The target is a dehydrogenase from Halobacteria: MTALSDDVDQTTFARSRANVYGLFAAIFDGDVAALIEARDDGVFCRLASTLPGDIDCTPLDDLDDEALSFAYENLFVVPGTHYVPPFASAHATTPSESFESPSAYHDVGTAGEFLGKPAANFSELYAQFGFTPTRGDGIPDHIAAIFDFQRALCHHEAAMRDDGDDPSRLLDVQRSVYPALAWLDAFDDAVHERDSAVGAFWTLSRLARTFVAWDATASPAASTETARTVPLTDETNRSTTTSQTTSTDDDN

The starting binder is a nanobody, numbered sequentially along its chain: QVQLQESGGGLVQPGGSLRLSCSASGSISSDFNFGWYRQALGKQRELVANIRSSGKTAYIDSVKGRFTISRDNAKNMVYLQMNSLKPEDTAVYFCNAYDPRWMRFRDYEDYWGQGTQVTVSS

Computed backbone of the complex, before any changes:
Amino acid sequence: MTALSDDVDQTTFARSRANVYGLFAAIFDGDVAALIEARDDGVFCRLASTLPGDIDCTPLDDLDDEALSFAYENLFVVPGTHYVPPFASAHATTPSESFESPSAYHDVGTAGEFLGKPAANFSELYAQFGFTPTRGDGIPDHIAAIFDFQRALCHHEAAMRDDGDDPSRLLDVQRSVYPALAWLDAFDDAVHERDSAVGAFWTLSRLARTFVAWDATASPAASTETARTVPLTDETNRSTTTSQTTSTDDDN
Amino acid sequence: QVQLQESGGGLVQPGGSLRLSCSASGSISSDFNFGWYRQALGKQRELVANIRSSGKTAYIDSVKGRFTISRDNAKNMVYLQMNSLKPEDTAVYFCNAYDPRWMRFRDYEDYWGQGTQVTVSS
């Protein structure tokens, strides 16, 4: 769809992406009312149909506020065998990505020492853009805070495009978040193992992970360093379907 | 460094009530969250109710409307009011405490009491 995105209203696309990130920020912050409203409006099934992987949205059907609230609490809030920590620092596999048990400084230290390295990295990034995380109890590497940041970036992108301004710096920031969300693969696996009774949050974590992966390849922020200009119009010129049909790509 | 002590368990007839108490001491703060868990004979320990430092609560469906978790931060006490007790509520009840700021670490620590027996005779 890349060359076709020149025909897509980029402002509308940025708003749609902001809405999806905002929805997942609310969901992983425990906003069950937002979850139910989106389900009843068919949002998850439409999202699943857009994304690869044939994600089944039916586990969300017929679950009420109370079942969803308990499932959220049991998976993402309370300790126990079902607990899946919704933080980047909990799913890092290297010492530089994870913050180990606190030292004496952590017991009396600053919030940065207490929050770990991924939290410090996100906190620094948020400060650069005047973003104050409120979701996830304000903990910078909580999945809900990170999604709310991406929502804010997409929302500002749409505003800049409406004004005719160049969104390139906002796109660079959005791009930097995608690899910082790579831990969602481990998070989704953990939710799969532990959400066996309800299945709703595994469906939601798969949708969120798959959306981030899709966004990393399909959106304007996806380019890393080289702009691709391969024309999708080569089919129009190859309609020189004259019986001498030759090859086609030689005109370029 | 956090110690928890449950009390208030006992034998009660179906339909009766009990109030469990959990006294917290040591390196505790108002930012801690607390939960009540139960373990019936031959079963795994299960979350019954949780209360966050914000006051937000959650309950397993089987006790909703019958049990109420509450906290008194000035006394470092957590309570579980259990009404309309059923034989299925028979279990050892455990108080749990955790600091949500530490829950992001892979080796997070939480704290448990020794438990108090609740028996609903039928």
């Amino acid at each position: 769809m890349t060359a076709l995105s020149d025909d897509v209203d980029q402002t509308t696309f940025a708003r749609s992406r902001a809405n999806v990130y905002g929805l997942f920020a609310a969901i992983f912050d425990g906003d069950v009312a937002a979850l139910i409203e989106a389900r009843d409006d068919g949002v998850f099934c439409r999202l699943a149909s857009t994304l690869p992987g044939d994600i089944d949205c039916t586990p969300l059907d017929d679950l009420d506020d109370e079942a969803l609230s308990f499932a959220y609490e049991n998976l993402f809030v309370v300790p126990g065998t079902h607990y899946v920590p919704p933080f980047a620092s909990a799913h890092a596999t290297t010492p530089s990505e994870s913050f180990e048990s606190p030292s004496a400084y952590h017991d009396v230290g600053t919030a940065g020492e207490f929050l770990g390295k991924p939290a410090a990295n996100f906190s620094e990034l948020y400060a650069q853009f005047g973003f104050t995380p409120t979701r996830g109890d304000g903990i910078p590497d909580h999945i809900a805070a990170i999604f709310d940041f991406q929502r804010a970036l997409c929302h500002h992108e749409a505003a800049m495009r409406d004004d005719g301004d160049d969104p390139s710096r906002l796109l660079d920031v959005q791009r930097s978040v995608y690899p910082a969300l790579a831990w969602l693969d481990a998070f989704d696996d953990a939710v799969h193992e532990r959400d066996s009774a309800v299945g709703a949050f595994w469906t939601l974590s798969r949708l969120a992970r798959t959306f981030v992966a899709w966004d990393a390849t399909a959106s304007p922020a996806a380019s890393t360093e080289t702009a691709r200009t391969v024309p999708l119009t080569d089919e129009t010129n190859r309609s020189t379907t004259t019986s001498q049909t030759t090859s086609t790509d030689d005109d370029n | 460094q956090v110690q928890l002590q449950e009390s208030g368990g006992g034998l009660v007839q179906p339909g009766g009530s009990l109030r469990l108490s959990c006294s917290a001491s040591g390196s505790i703060s108002s930012d801690f969250n607390f939960g009540w868990y139960r373990q019936a004979l031959g079963k795994q320990r299960e979350l019954v109710a949780n209360i966050r430092s914000s006051g937000k609560t959650a309950y397993i469906d089987s006790v909703k409307g019958r049990f109420t978790i509450s906290r008194d931060n000035a006394k470092n006490m957590v309570y579980l009011q259990m009404n309309s007790l059923k034989p299925e509520d028979t279990a050892v009840y455990f108080c749990n405490a955790y600091d949500p700021r530490w829950m992001r670490f892979r080796d997070y620590e939480d704290y448990w009491g020794q438990g108090t027996q609740v028996t609903v005779s039928s």

Every structure and binding effect described here was computed, and none was measured.

In trial 1, the variant with F105→D and D110→G was predicted to bind more strongly than the starting design. In the binder's CDR3 loop, F105 had rested against target F99 and E100, and D110 against target P79. Neither replacement kept a steady contact, and binder Y108 also loosened its hold. These losses did not explain the gain, but the variant became the current lead.

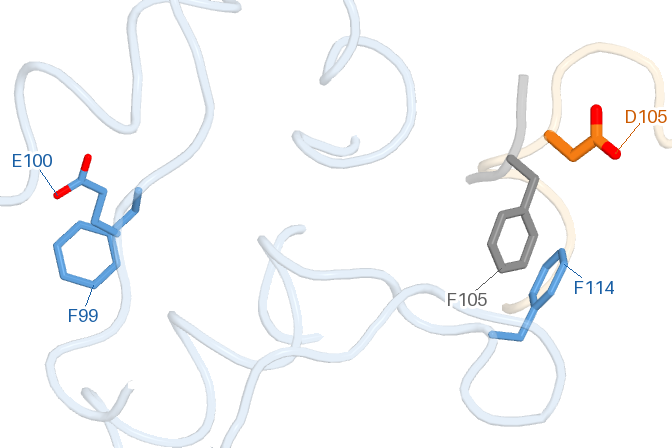
F105→D near target F99, E100 and F114, with the old side chain gray, the new one orange and target residues blue. Throughout, dashed lines are the polar contacts of just the one model drawn; the text counts only contacts that most of the models share.

With A58→S, R101→Y and M103→P in trial 2, computed binding came out far weaker than for the current lead. In CDR2, S58 hydrogen-bonded to target E73, while Y101 in CDR3 gained contacts with target F87, I139 and D141. However, M103 had packed against target V78, P79 and Y83 and made a backbone hydrogen bond to Y83. Proline, which lacks a backbone NH, kept none of this. The binder shifted, breaking hydrogen bonds from its Y37 to the target's P79 backbone and from its N50 to target E73. The new contacts apparently could not repay those losses.

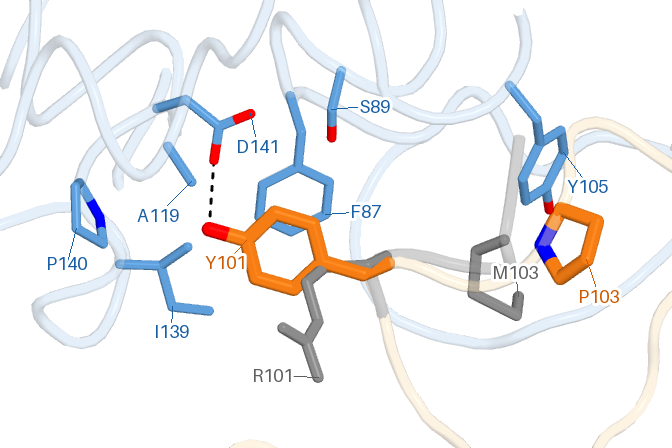
R101→Y and M103→P near target F87, Y105, I139 and D141, with the old binder laid onto the new pose.

The predicted effect of R101→Y, M103→Y and Y108→H in trial 3 was a large decrease in binding. No reliable pose emerged. Binder R101 and Y108 had only grazed the target, so suspicion fell on M103, whose flexible side chain may have fitted where a rigid ring could not. R101→Y, shared with trial 2, could also have contributed.

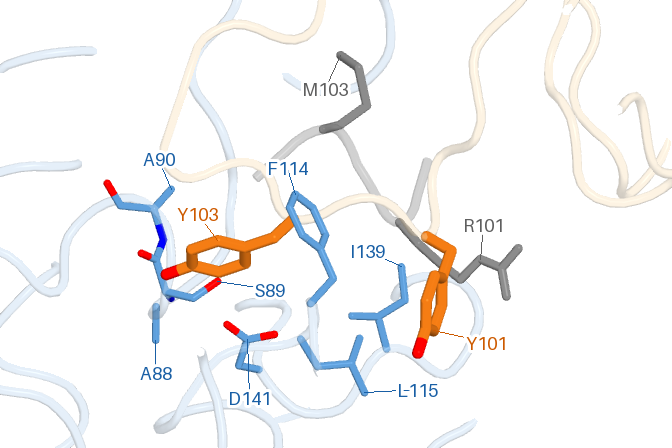
M103→Y and R101→Y near target F114, I139 and D141, with the variant laid onto the earlier pose.

When N50→D, Y59→F and R104→P were made in trial 4, the binder was expected to bind far worse. Its placement became uncertain. In CDR2, Y59 had hardly met the target, but N50 had hydrogen-bonded to target E73, which an aspartate would probably repel. In CDR3, R104 had packed against target F87 and L115, hydrogen-bonded to S89 and the L115 backbone, and formed a salt bridge with D141. Proline could not reproduce that polar network.

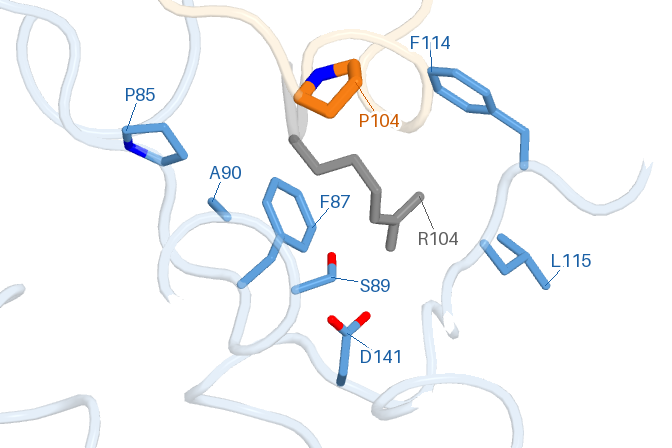
R104→P near target F87, S89, L115 and D141, with the variant laid onto the earlier pose.

Trial 5, with R104→P and R106→P, was classed as lowering predicted affinity. P104 lay against target F87, A90 and E113 but lacked the salt bridge. P106 traded target P85 for target Y105 and removed a positive charge near target R194. The pose moved, and binder N50 and R52 both lost their bonds to target E73, suggesting that CDR3 changes could unsettle CDR2.

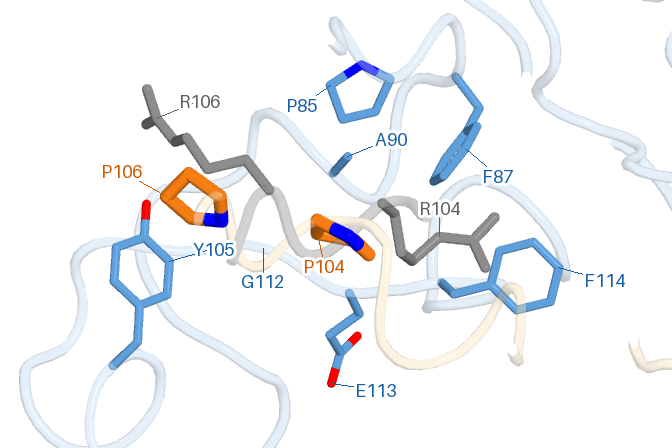
R104→P and R106→P near target P85, F87, A90, Y105 and E113.

With F32→Y and R104→P in trial 6, modelled binding came out weaker than for the current lead. Position 32, in CDR1, had no steady target contact with either ring. P104 merely brushed target P85 and R194, and the shifted binder lost the hydrogen bonds from its Y37 and N50. Losing the arginine was the likelier cause.

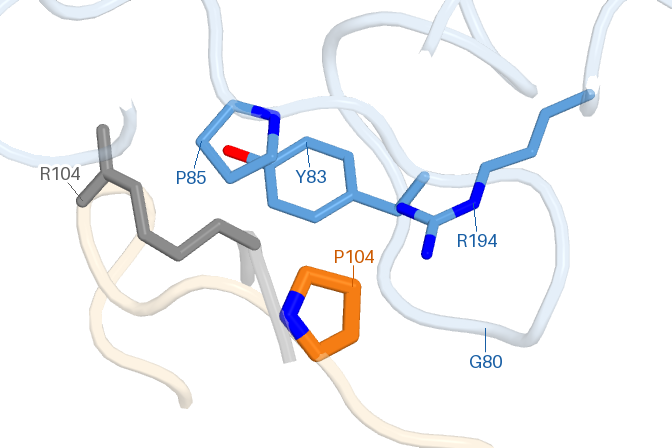
R104→P near target P85 and R194, with the old binder laid onto the new pose.

For Y59→K, M103→V and R104→H in trial 7, the computed change in binding was a steep drop. Binder position 59 still only grazed target F70. V103 kept the backbone bond to target Y83 and touched F87, but no longer reached V78 or P79. H104 retained only the packing against target F87. Both shorter side chains plausibly cost something, and histidine is also usually uncharged.

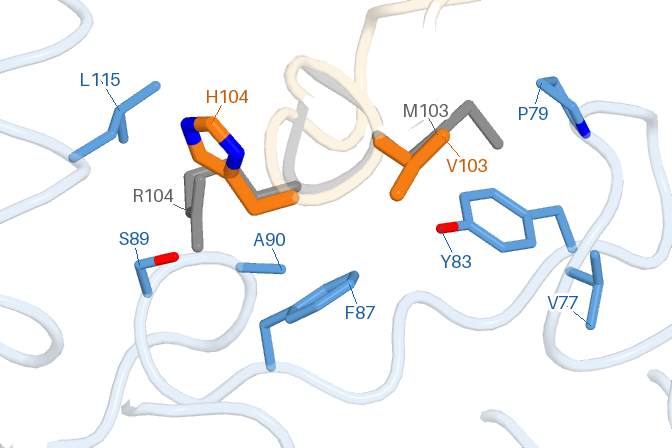
R104→H and M103→V near target P79, Y83, F87, S89 and L115.

Once S54→D, P100→R and R106→P were made in trial 8, the binder was predicted to bind better. Position 54, in CDR2, remained without steady contact. In CDR3, R100 formed a salt bridge with target D137, which the proline had only skimmed. P106 gave up packing on target P85 but removed the like-charge pairing with target R194. The pose adjusted, bringing framework residue L47 against target N74. Better charge matching was a reasonable explanation, though no substitution was tested alone. This variant became the current lead.

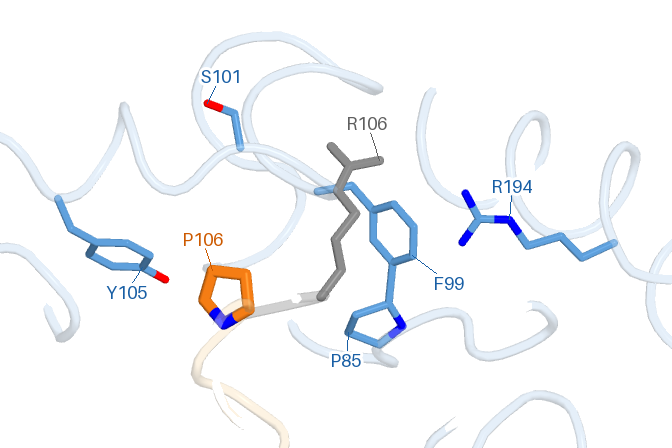
R106→P near target P85, Y105 and R194.

Trial 9, combining F32→Y, Y98→A and R104→P, was rated as sharply lowering predicted affinity. Binder Y32 made no steady contact. In CDR3, Y98 had covered target V77, V78 and P79, whereas alanine reached only P79. P104 kept target F87 but lost the bonds to D141 and the L115 backbone, so either loss could have mattered.

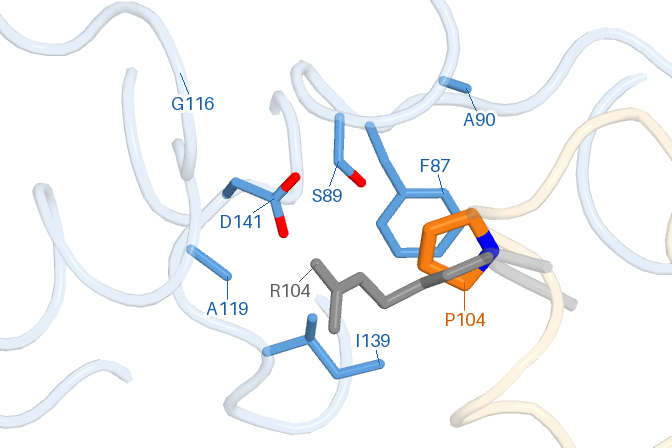
R104→P near target F87, I139 and D141.

With A58→Y and Y98→M in trial 10, predicted binding came out much weaker than for the current lead. No dependable pose was found. Binder A58 had sat against target E73, where a tyrosine may have been too bulky, although the effect of methionine at binder position 98 could not be separated out.

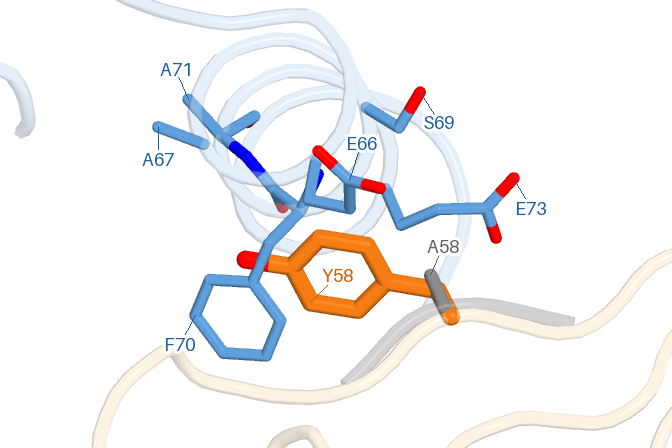
A58→Y near target S69, F70 and E73, with the variant laid onto the earlier pose.

The computed effect of Y98→A and W102→R in trial 11 was an increase in binding. Binder position 102 had no steady contact before or after. A98 again touched only target P79, but binder Y37 and N96 now packed against that proline too, and N50 against target E73. Binder R52 lost its packing on target V77, and R104 its bond to the L115 backbone. Removing the tyrosine may have let neighboring residues settle closer, and the result pointed toward R104→P as the main problem in trial 9. This variant became the current lead.

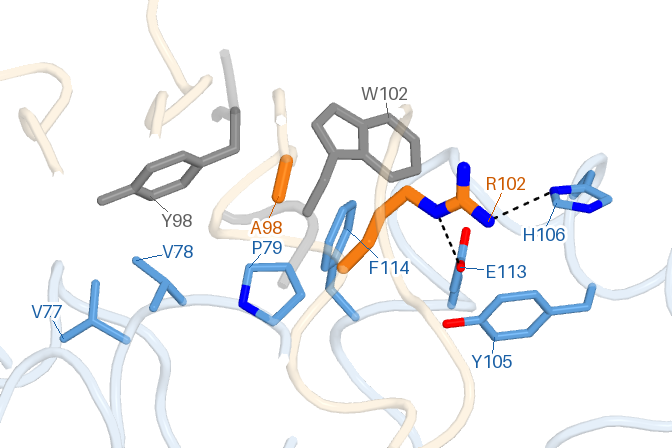
Y98→A and W102→R near target V77, V78, P79 and F114.

When D99→Y, R100→K and R102→K were made in trial 12, the binder was expected to bind much worse. Binder positions 99 and 102 stayed without steady contacts, and K100 preserved the salt bridge with target D137. The pose shifted and binder N96 left target P79, but the contacts did little to explain so large a drop.

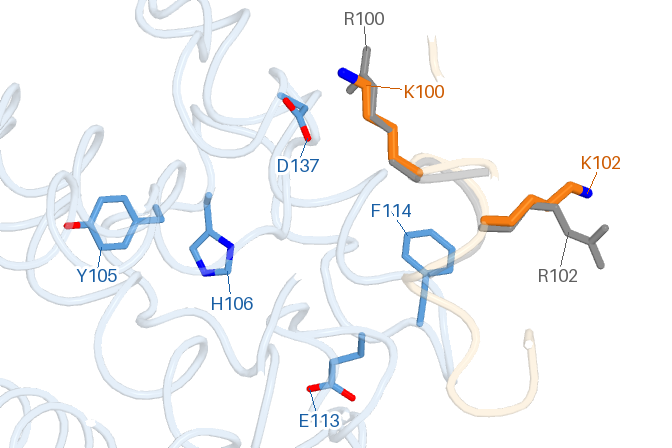
R102→K and R100→K near target E113, F114 and D137.

Trial 13, with F32→Y, A58→L and D105→S, was classed as greatly reducing predicted affinity. Binder Y32 remained off the target, and S105 only brushed target Y83 and P85. L58 added target S69 to the alanine's contacts with F70 and E73, yet binder L47 lost F70 and N74, and Y37 lost its packing on P79. The larger side chain may have propped the framework away from the target.

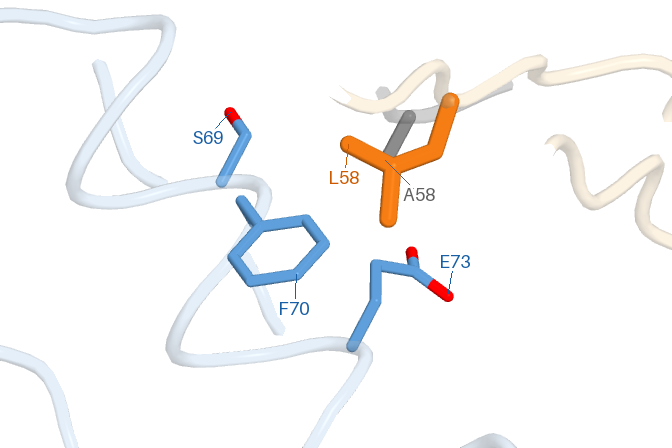
A58→L near target S69, F70 and E73.

With A98→D and R102→K in trial 14, computed binding came out far weaker than for the current lead. The binder had no trustworthy placement. Binder A98 had rested on nonpolar target P79, where burying a carboxylate would probably be costly. R102 had made no steady contact, but its replacement by lysine also featured in trial 12 and could not be dismissed.

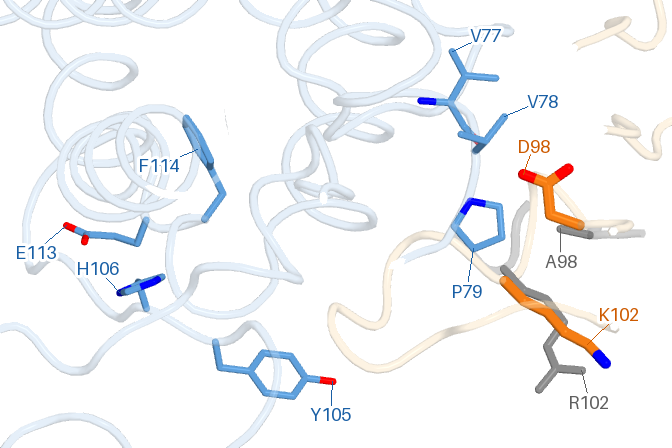
A98→D and R102→K near target V78, P79 and F114.

For R52→D and D105→Q in trial 15, the predicted change in binding was a large decrease. No convincing pose remained. Binder D105 had lacked steady contacts, whereas R52 had formed a salt bridge with target E73. Reversing that charge probably turned attraction into repulsion.

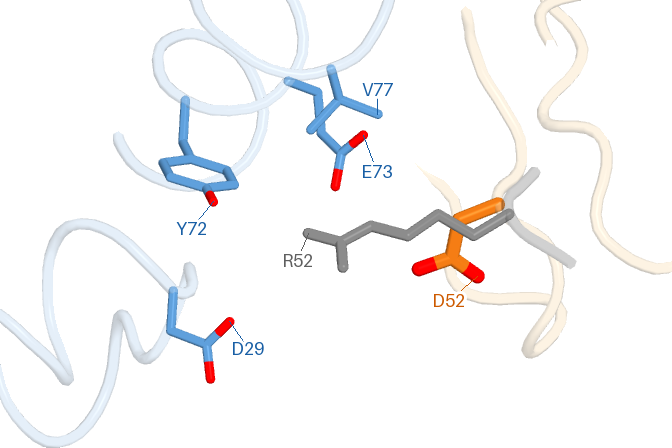
R52→D near target Y72, E73 and V77.

When R102→L, D105→F and G110→D were made in trial 16, the binder was predicted to bind far worse. Its pose could not be established, and the old contacts offered no explanation because none of these CDR3 positions had held one steadily. Two substitutions reversed trial 1, hinting that these positions mattered indirectly, perhaps through loop shape.

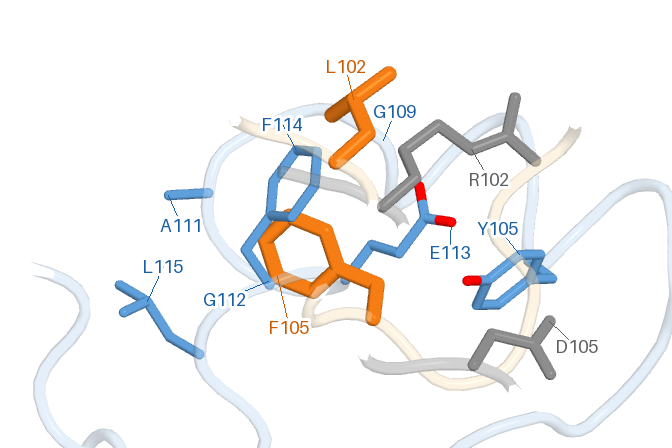
D105→F and R102→L near target Y105, E113 and F114, with the variant laid onto the earlier pose.

The best design came from trial 11 and carried S54→D, Y98→A, P100→R, W102→R, F105→D, R106→P and D110→G. It had a confidently modelled interface and was predicted to bind far better than the starting design.

Its sequence was: QVQLQESGGGLVQPGGSLRLSCSASGSISSDFNFGWYRQALGKQRELVANIRSDGKTAYIDSVKGRFTISRDNAKNMVYLQMNSLKPEDTAVYFCNAADRRRMRDPDYEGYWGQGTQVTVSS

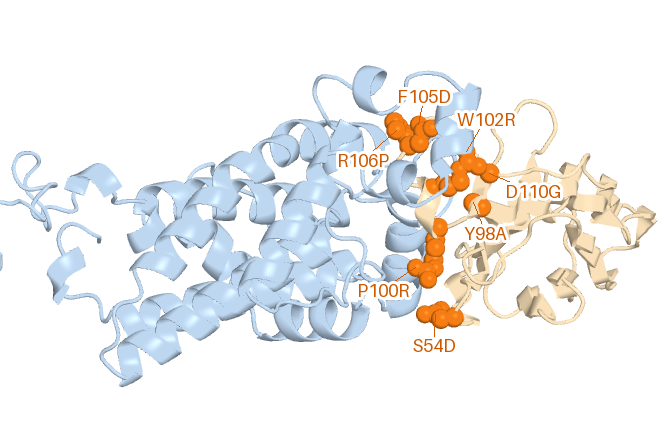
The final complex, with the target pale blue, the binder pale orange and side chains that differ from the start as orange spheres.

The predictions favored close, mostly nonpolar packing around target V78, P79 and Y83, supplied by binder Y37, N96, a small A98 and a long, flexible M103, with hydrogen bonds from Y37 and the M103 backbone. Along the target's helix, they favored hydrophobic binder L47 and I60 and a small A58 against F70, with the hydrogen-bond donor N50 at E73. Acidic target residues were met by positive binder side chains: K64 at E66, R52 at E73, R100 at D137 and R104 at D141, the last also packing against F87.

The predictions disfavored variants with acids at binder positions 50, 52 or 98, bulk at 58, or replacements for M103 or R104. Since substitutions always came in groups, these preferences remained inferences, best supported for R104. Extra contacts were a poor bargain when they came with the loss of the hold on target F70, E73 and P79.